Scientist: The surface our nanobody covers is a helix and its neighbouring loops, where positive charges sit among hydrophobic side chains. It belongs to a transposase IS200-like domain-containing protein from Bacteroidota.

The target is: MTDLYQNKYRIASARNPYWDYGWNGSYFVTICTKDRICWFGDVVDGKMRLSEMGDIANKCWREIPTHFPFVKLGNHVIMPNHVHGIVIIDKPYDHPVVIETQDFASLSPPPSPQSIPPKNQFGPQSKNLASIIRGFKIGVTKNARLINPDFAWQSRYHDHIIRNEKSFQNISAYIKNNPQKWHEDRFHANDRKPC

The starting binder is: QVQLQESGGGLVQAGGSLRLSCAASGSVDSIDVTDWDRQAPGKQRELVATIFRSGKTLYADSVKGRFTISRDNAKNTVYLQMNSLKPEDTAVYYCNALTTDEYLNLIDYWGQGTQVTVSS

Structure prediction before any mutation:
């Protein structure tokens, strides 16, 4: 059951071509470390024990709404070699907020709304899921590399559009229970690797 | 594609100063973060200083207060001002640019490196 649920919500790492990931909605996101190296800590007695890099990942995740004011967060978990979380895009009105890819250490006022964005604007990104995950991945990467320069993410990330309240509750529970089920988790793939 | 060109390395006596430059060309709009790393002989590469697109900076503890990273956006150039140099700062210094492709893969681009030698 757990494996079937995980497989369902990890079918594709590519974006859905029929969806605009800037639309309001709830998105289940999974981001894995390169080679599934357990940079973020270990699970002890069914509870996640965060390493220093795990604390960085947790802080960067919790800071997403600071960098993207239109974002709310559902449940999340930092696992030894991956992150699960729910990102809620909730744009409150017709005034656009343009925020460049974030380093999670700086907040700039949004620029004034424009009818057409400047073509040569260095760094501005869409107000969408990709920009949010880009900022998160970059922030974690550079802070983690101060500790160990070999830190890297696996290619791409996994996302799933949460389309109804039942799925939202099921995914929220999955995230909450993830540490308890770590040893059954497909990301716990090799007893010989450091975890 | 991003190309990075370092310059400004050389030999300097302890207590001296150097300024390294990293000029970026190619797809420079894709650069999210630029940093300086260094590698001394027989040692692991270490991150020294980082500058994010926002202008926020990070420093390794070993260089805080002595090194300053800065950026000139008009020239697409990042600088490392190194003051109060010590023999243990002797290393090859590398510029790195971290970019993101359309699939959100983080891609590192590296310069060729520039030697900094600090004599006692």

Colleague: The structures are modelled, so every effect on binding is a prediction rather than a measurement. Numbering is sequential along each chain.

Scientist: What happens with binder Arg53 to Met, in CDR2?

Colleague: Predicted binding is weaker. Arg53 sits near the like-charged target Arg134, while methionine holds no steady contact. Removing a repulsion might seem helpful, so the contacts don't explain the loss.

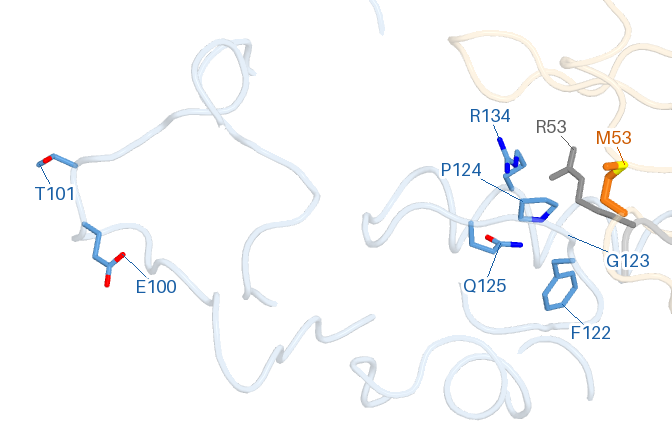
Arg53 to Met, with the old side chain gray, the new one orange and target residues blue, including Phe122, Pro124 and Arg134. The close-ups each come from a single predicted structure, whose polar contacts are dashed; only those that persist from model to model count as bonds in the text.

Scientist: And Asp108 to Asn, in the binder's CDR3?

Colleague: That variant is expected to be a much weaker binder. Aspartate forms a salt bridge with target Arg145; with asparagine, the binder cannot be placed reliably. Their shapes are similar, which suggests the charge matters.

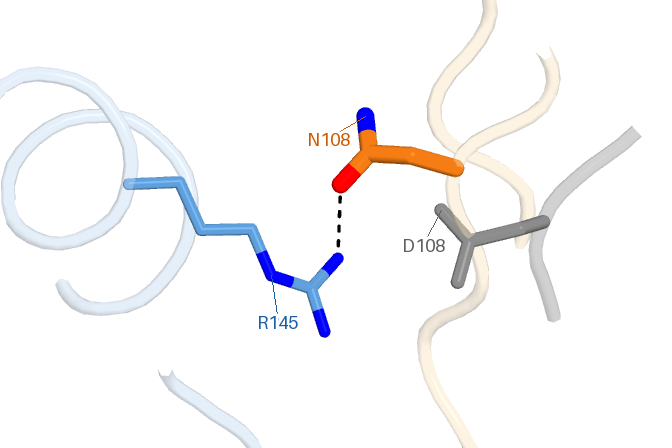
Asp108 to Asn, beside target Arg145.

Scientist: What about Tyr103 to Thr, in the same loop?

Colleague: It gives weaker predicted binding. Both residues rest against target Arg156, and threonine adds a hydrogen bond between the backbones. Those contacts leave the decline unexplained.

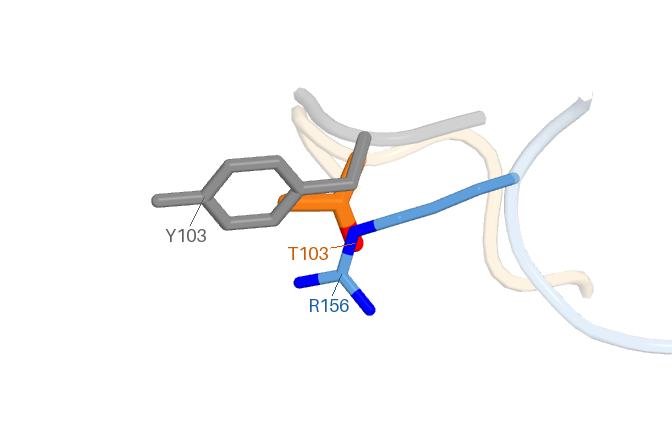
Tyr103 to Thr, beside target Arg156.

Scientist: How does binder Ser30 to Pro fare, in CDR1?

Colleague: Predicted binding is far weaker. Serine only grazes target Arg134, yet the proline variant has no dependable bound arrangement. Proline's ring restricts the backbone and may distort the loop.

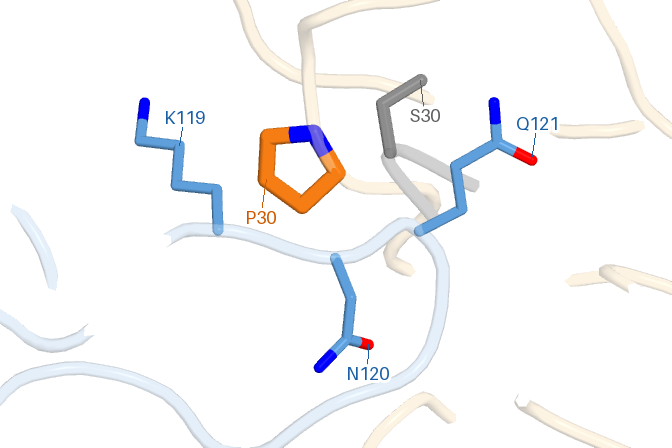
Ser30 to Pro, with target Lys119, Asn120 and Gln121.

Scientist: And Ser30 to Asn?

Colleague: Expected binding is about the same, so the parent stays. Asparagine brushes target Arg134 as serine does, and binder Arg53 gains a contact with target Pro124 without evident benefit.

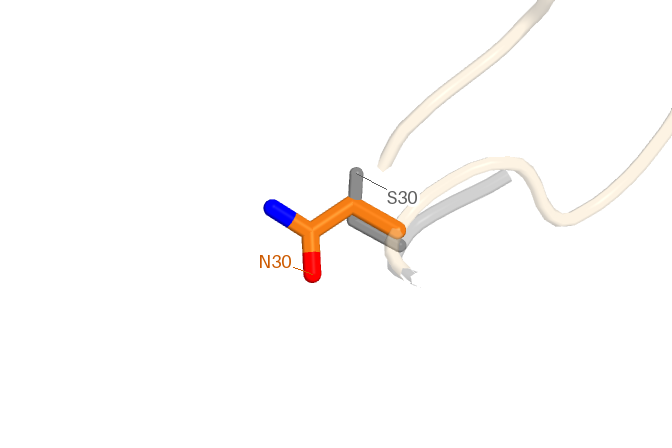
Ser30 to Asn, with no target residue near enough to draw.

Scientist: What does binder Asp108 to Lys do?

Colleague: It makes predicted binding much weaker. The salt bridge to target Arg145 loses its acid, and the modelled complex becomes uncertain. Lysine may also repel that arginine.

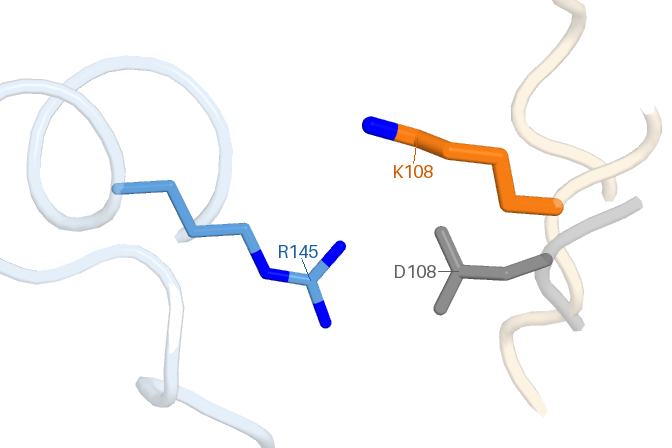
Asp108 to Lys, beside target Arg145.

Scientist: How about Leu98 to Met, in the binder's CDR3?

Colleague: This is expected to be a stronger binder, and it becomes the parent. Both side chains lie against target Lys142, but flexible, unbranched methionine may fit better along the lysine's hydrocarbon stem. Binder Arg53 also no longer sits close to target Arg134, though that need not be the cause.

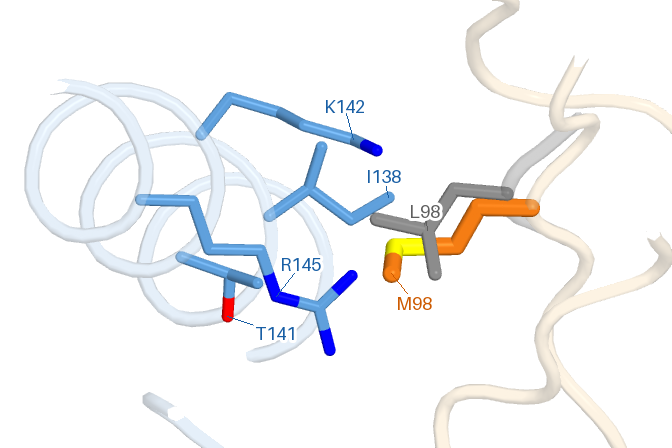
Leu98 to Met, with target Ile138, Thr141, Lys142 and Arg145.

Scientist: On that parent, what about Ser30 to Ala?

Colleague: Predicted binding is essentially unchanged, and serine stays. Neither residue keeps a steady target contact, so the hydroxyl appears dispensable.

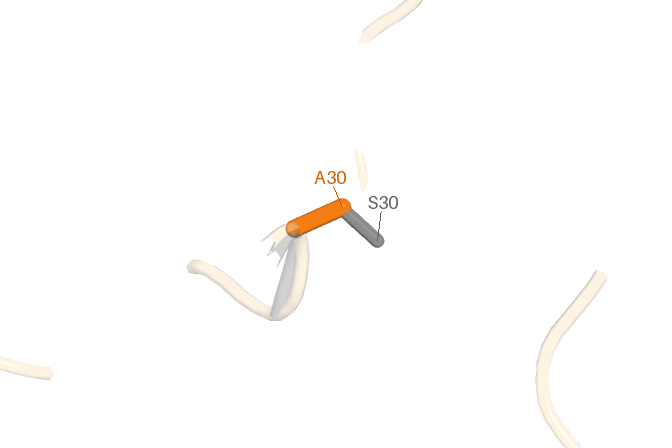
Ser30 to Ala, with the old binder laid onto the new pose and no target residue near enough to draw.

Scientist: And binder Asp108 to Gly?

Colleague: A far weaker binder is expected. Glycine has no side chain to pair with target Arg145, and no trustworthy placement emerges. Asparagine, lysine and glycine all remove the negative charge, the likely common cause.

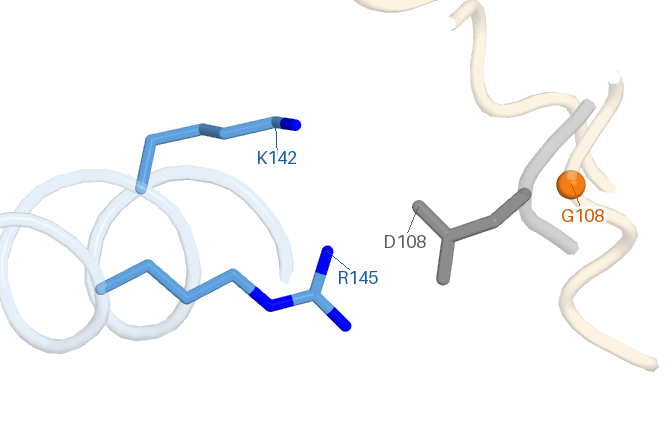
Asp108 to Gly, laid onto the earlier design's pose, with target Lys142 and Arg145.

Scientist: What comes of binder Leu58 to Tyr, in CDR2?

Colleague: Predicted binding is much weaker. Leucine nestles against target Lys142 and Asn143, whereas the variant's position on the target is uncertain. The larger, rigid ring may not fit against the helix.

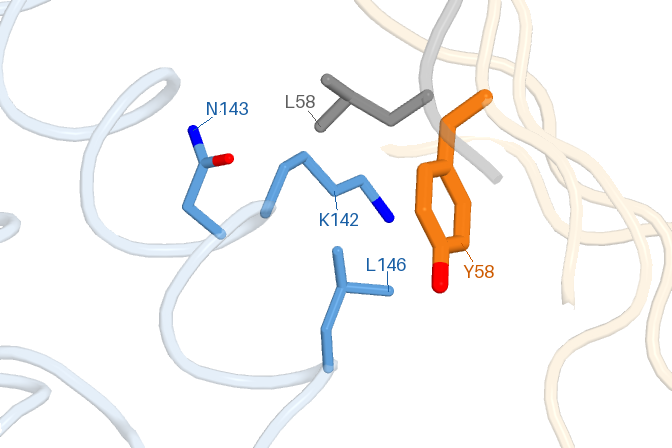
Leu58 to Tyr, with target Lys142, Asn143 and Leu146.

Scientist: And Phe52 to Gln, in the same loop?

Colleague: It is expected to be a much weaker binder. Phenylalanine covers target Ile138 and Lys142, while glutamine only skims Ile138. Binder Asn96 also loses its hydrogen bond to Lys142. A polar amide probably cannot replace the ring's broad hydrophobic face.

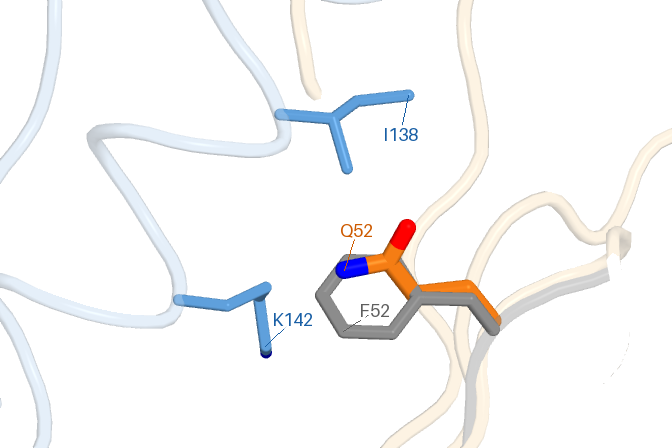
Phe52 to Gln, with target Ile138 and Lys142.

Scientist: What about binder Val33 to Ala, in CDR1?

Colleague: Predicted binding is stronger, so Ala33 joins Met98 in the parent. Valine presses against target Ile138 and Lys142, which alanine touches only lightly. Binder Arg53 now meets target Pro124 and is again near Arg134. The smaller side chain may relieve crowding, but the contacts alone don't establish that.

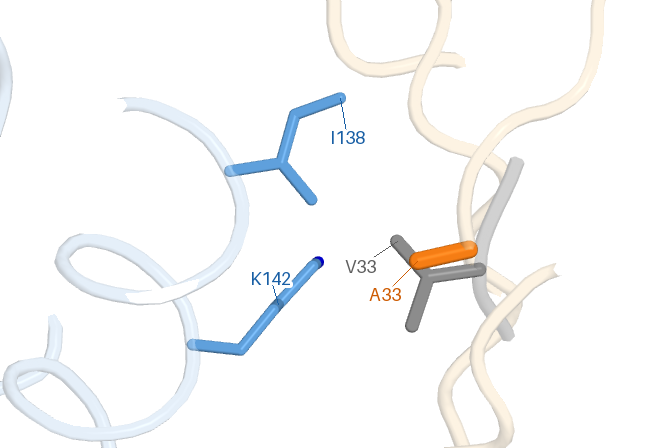
Val33 to Ala, with target Ile138 and Lys142.

Scientist: How does binder Tyr103 to Asp compare?

Colleague: Expected binding stays level, and the substitution isn't kept. Aspartate retains the contact with target Arg156 and adds a salt bridge to it. The cost of stripping water from the charges may offset their attraction.

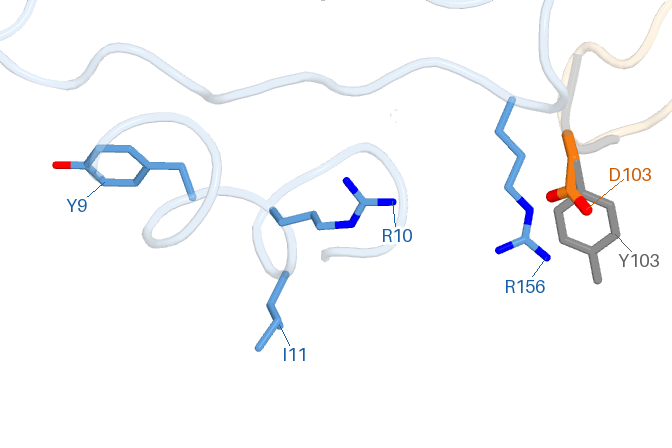
Tyr103 to Asp, with target Tyr9, Arg10, Ile11 and Arg156.

Scientist: And binder Asn105 to Trp, also in CDR3?

Colleague: Here predicted binding is far weaker. Both residues lie against target Ser155, but tryptophan loses asparagine's hydrogen bond to the backbone of target Arg156. That bond probably helps anchor the loop, though the added bulk could also hurt.

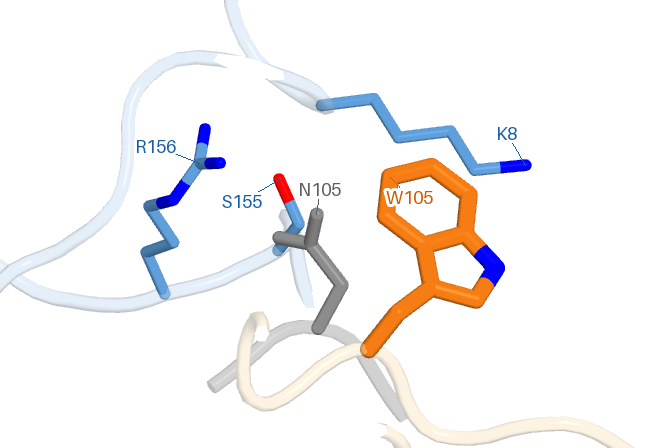
Asn105 to Trp, with target Lys8, Ser155 and Arg156.

Scientist: What does Asp29 to Phe do, in the binder's CDR1?

Colleague: Predicted binding hardly moves, so the parent stands. Aspartate has no steady partner, and phenylalanine merely brushes target Asn120 and Gln121, probably burying little surface. Binder Arg53 shifts from target Pro124 and Arg134 to Phe122.

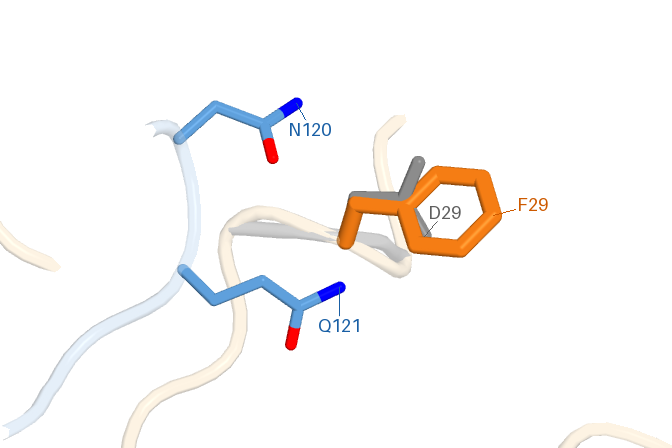
Asp29 to Phe, with the old binder laid onto the new pose, near target Asn120 and Gln121.

Scientist: What about Leu58 to Tyr, now that the parent carries Ala33?

Colleague: Again, a much weaker binder is expected. Leucine here contacts target Lys142, Asn143 and Leu146, and tyrosine leaves the complex poorly defined. Any room made by Ala33 apparently doesn't accommodate the ring.

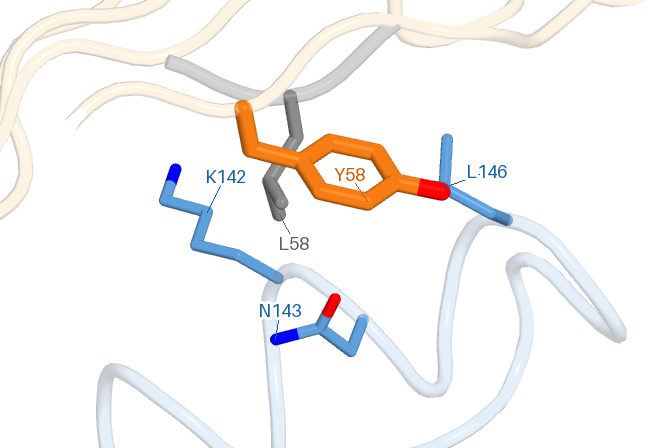
Leu58 to Tyr, beside target Lys142, Asn143 and Leu146.

Scientist: And binder Tyr103 to Asn?

Colleague: Predicted binding is comparable to the parent's, and tyrosine stays. Asparagine rests on target Arg156 as tyrosine does, so the ring seems unnecessary. Threonine's loss might instead reflect its branching near the backbone.

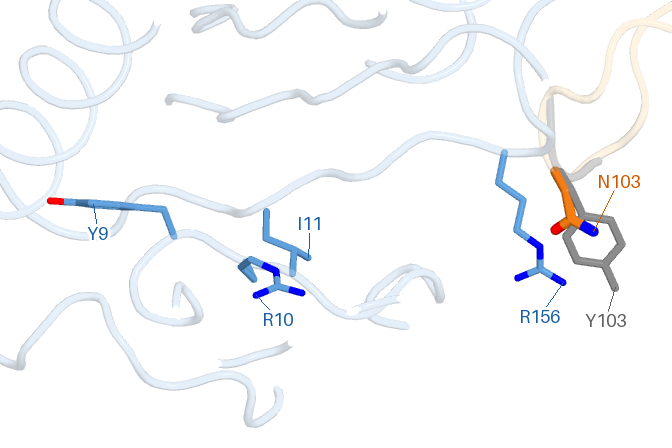
Tyr103 to Asn, with target Tyr9, Arg10, Ile11 and Arg156.

Scientist: Which design is best overall?

Colleague: The one carrying Leu98 to Met and Val33 to Ala. Its predicted binding is far stronger than the starting binder's, and its interface is modelled with confidence.

Its sequence is: QVQLQESGGGLVQAGGSLRLSCAASGSVDSIDATDWDRQAPGKQRELVATIFRSGKTLYADSVKGRFTISRDNAKNTVYLQMNSLKPEDTAVYYCNAMTTDEYLNLIDYWGQGTQVTVSS

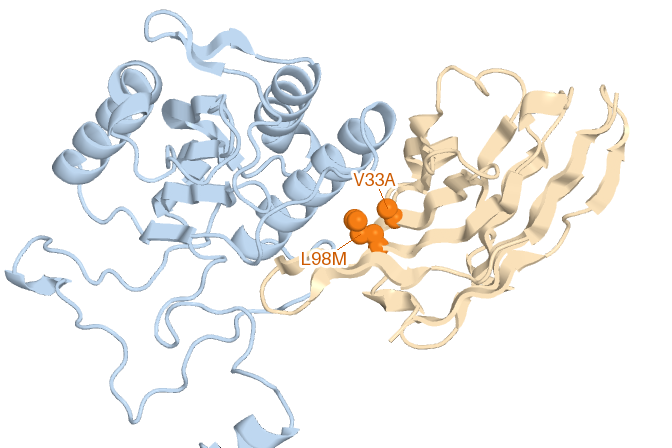
The final complex, with the target pale blue, the binder pale orange, and binder Ala33 and Met98 side chains as orange spheres.

Scientist: So what does this target want from a binder?

Colleague: The predictions favor acids facing the helix's positive charges, most clearly binder Asp108 opposite target Arg145. Binder Asp32 and Asp35 pair with target Arg134 and Lys142, respectively, though no variant tests them.

Around target Ile138 and Lys142, they favor well-fitted hydrophobic side chains on the binder: aromatic Phe52, aliphatic Leu58, flexible Met98 and small Ala33. In CDR3, Asn105 supplies a compact hydrogen-bonding group for the backbone of target Arg156. Its untested neighbours Leu104 and Leu106 add hydrophobic contact along the helix.

Binder positions 29, 30 and 103 tolerate some substitutions without predicted gain. The changes to avoid are removing the charge at 108, glutamine at 52, bulky rings at 58 or 105 and proline at 30, and, less severely, methionine at 53 or threonine at 103.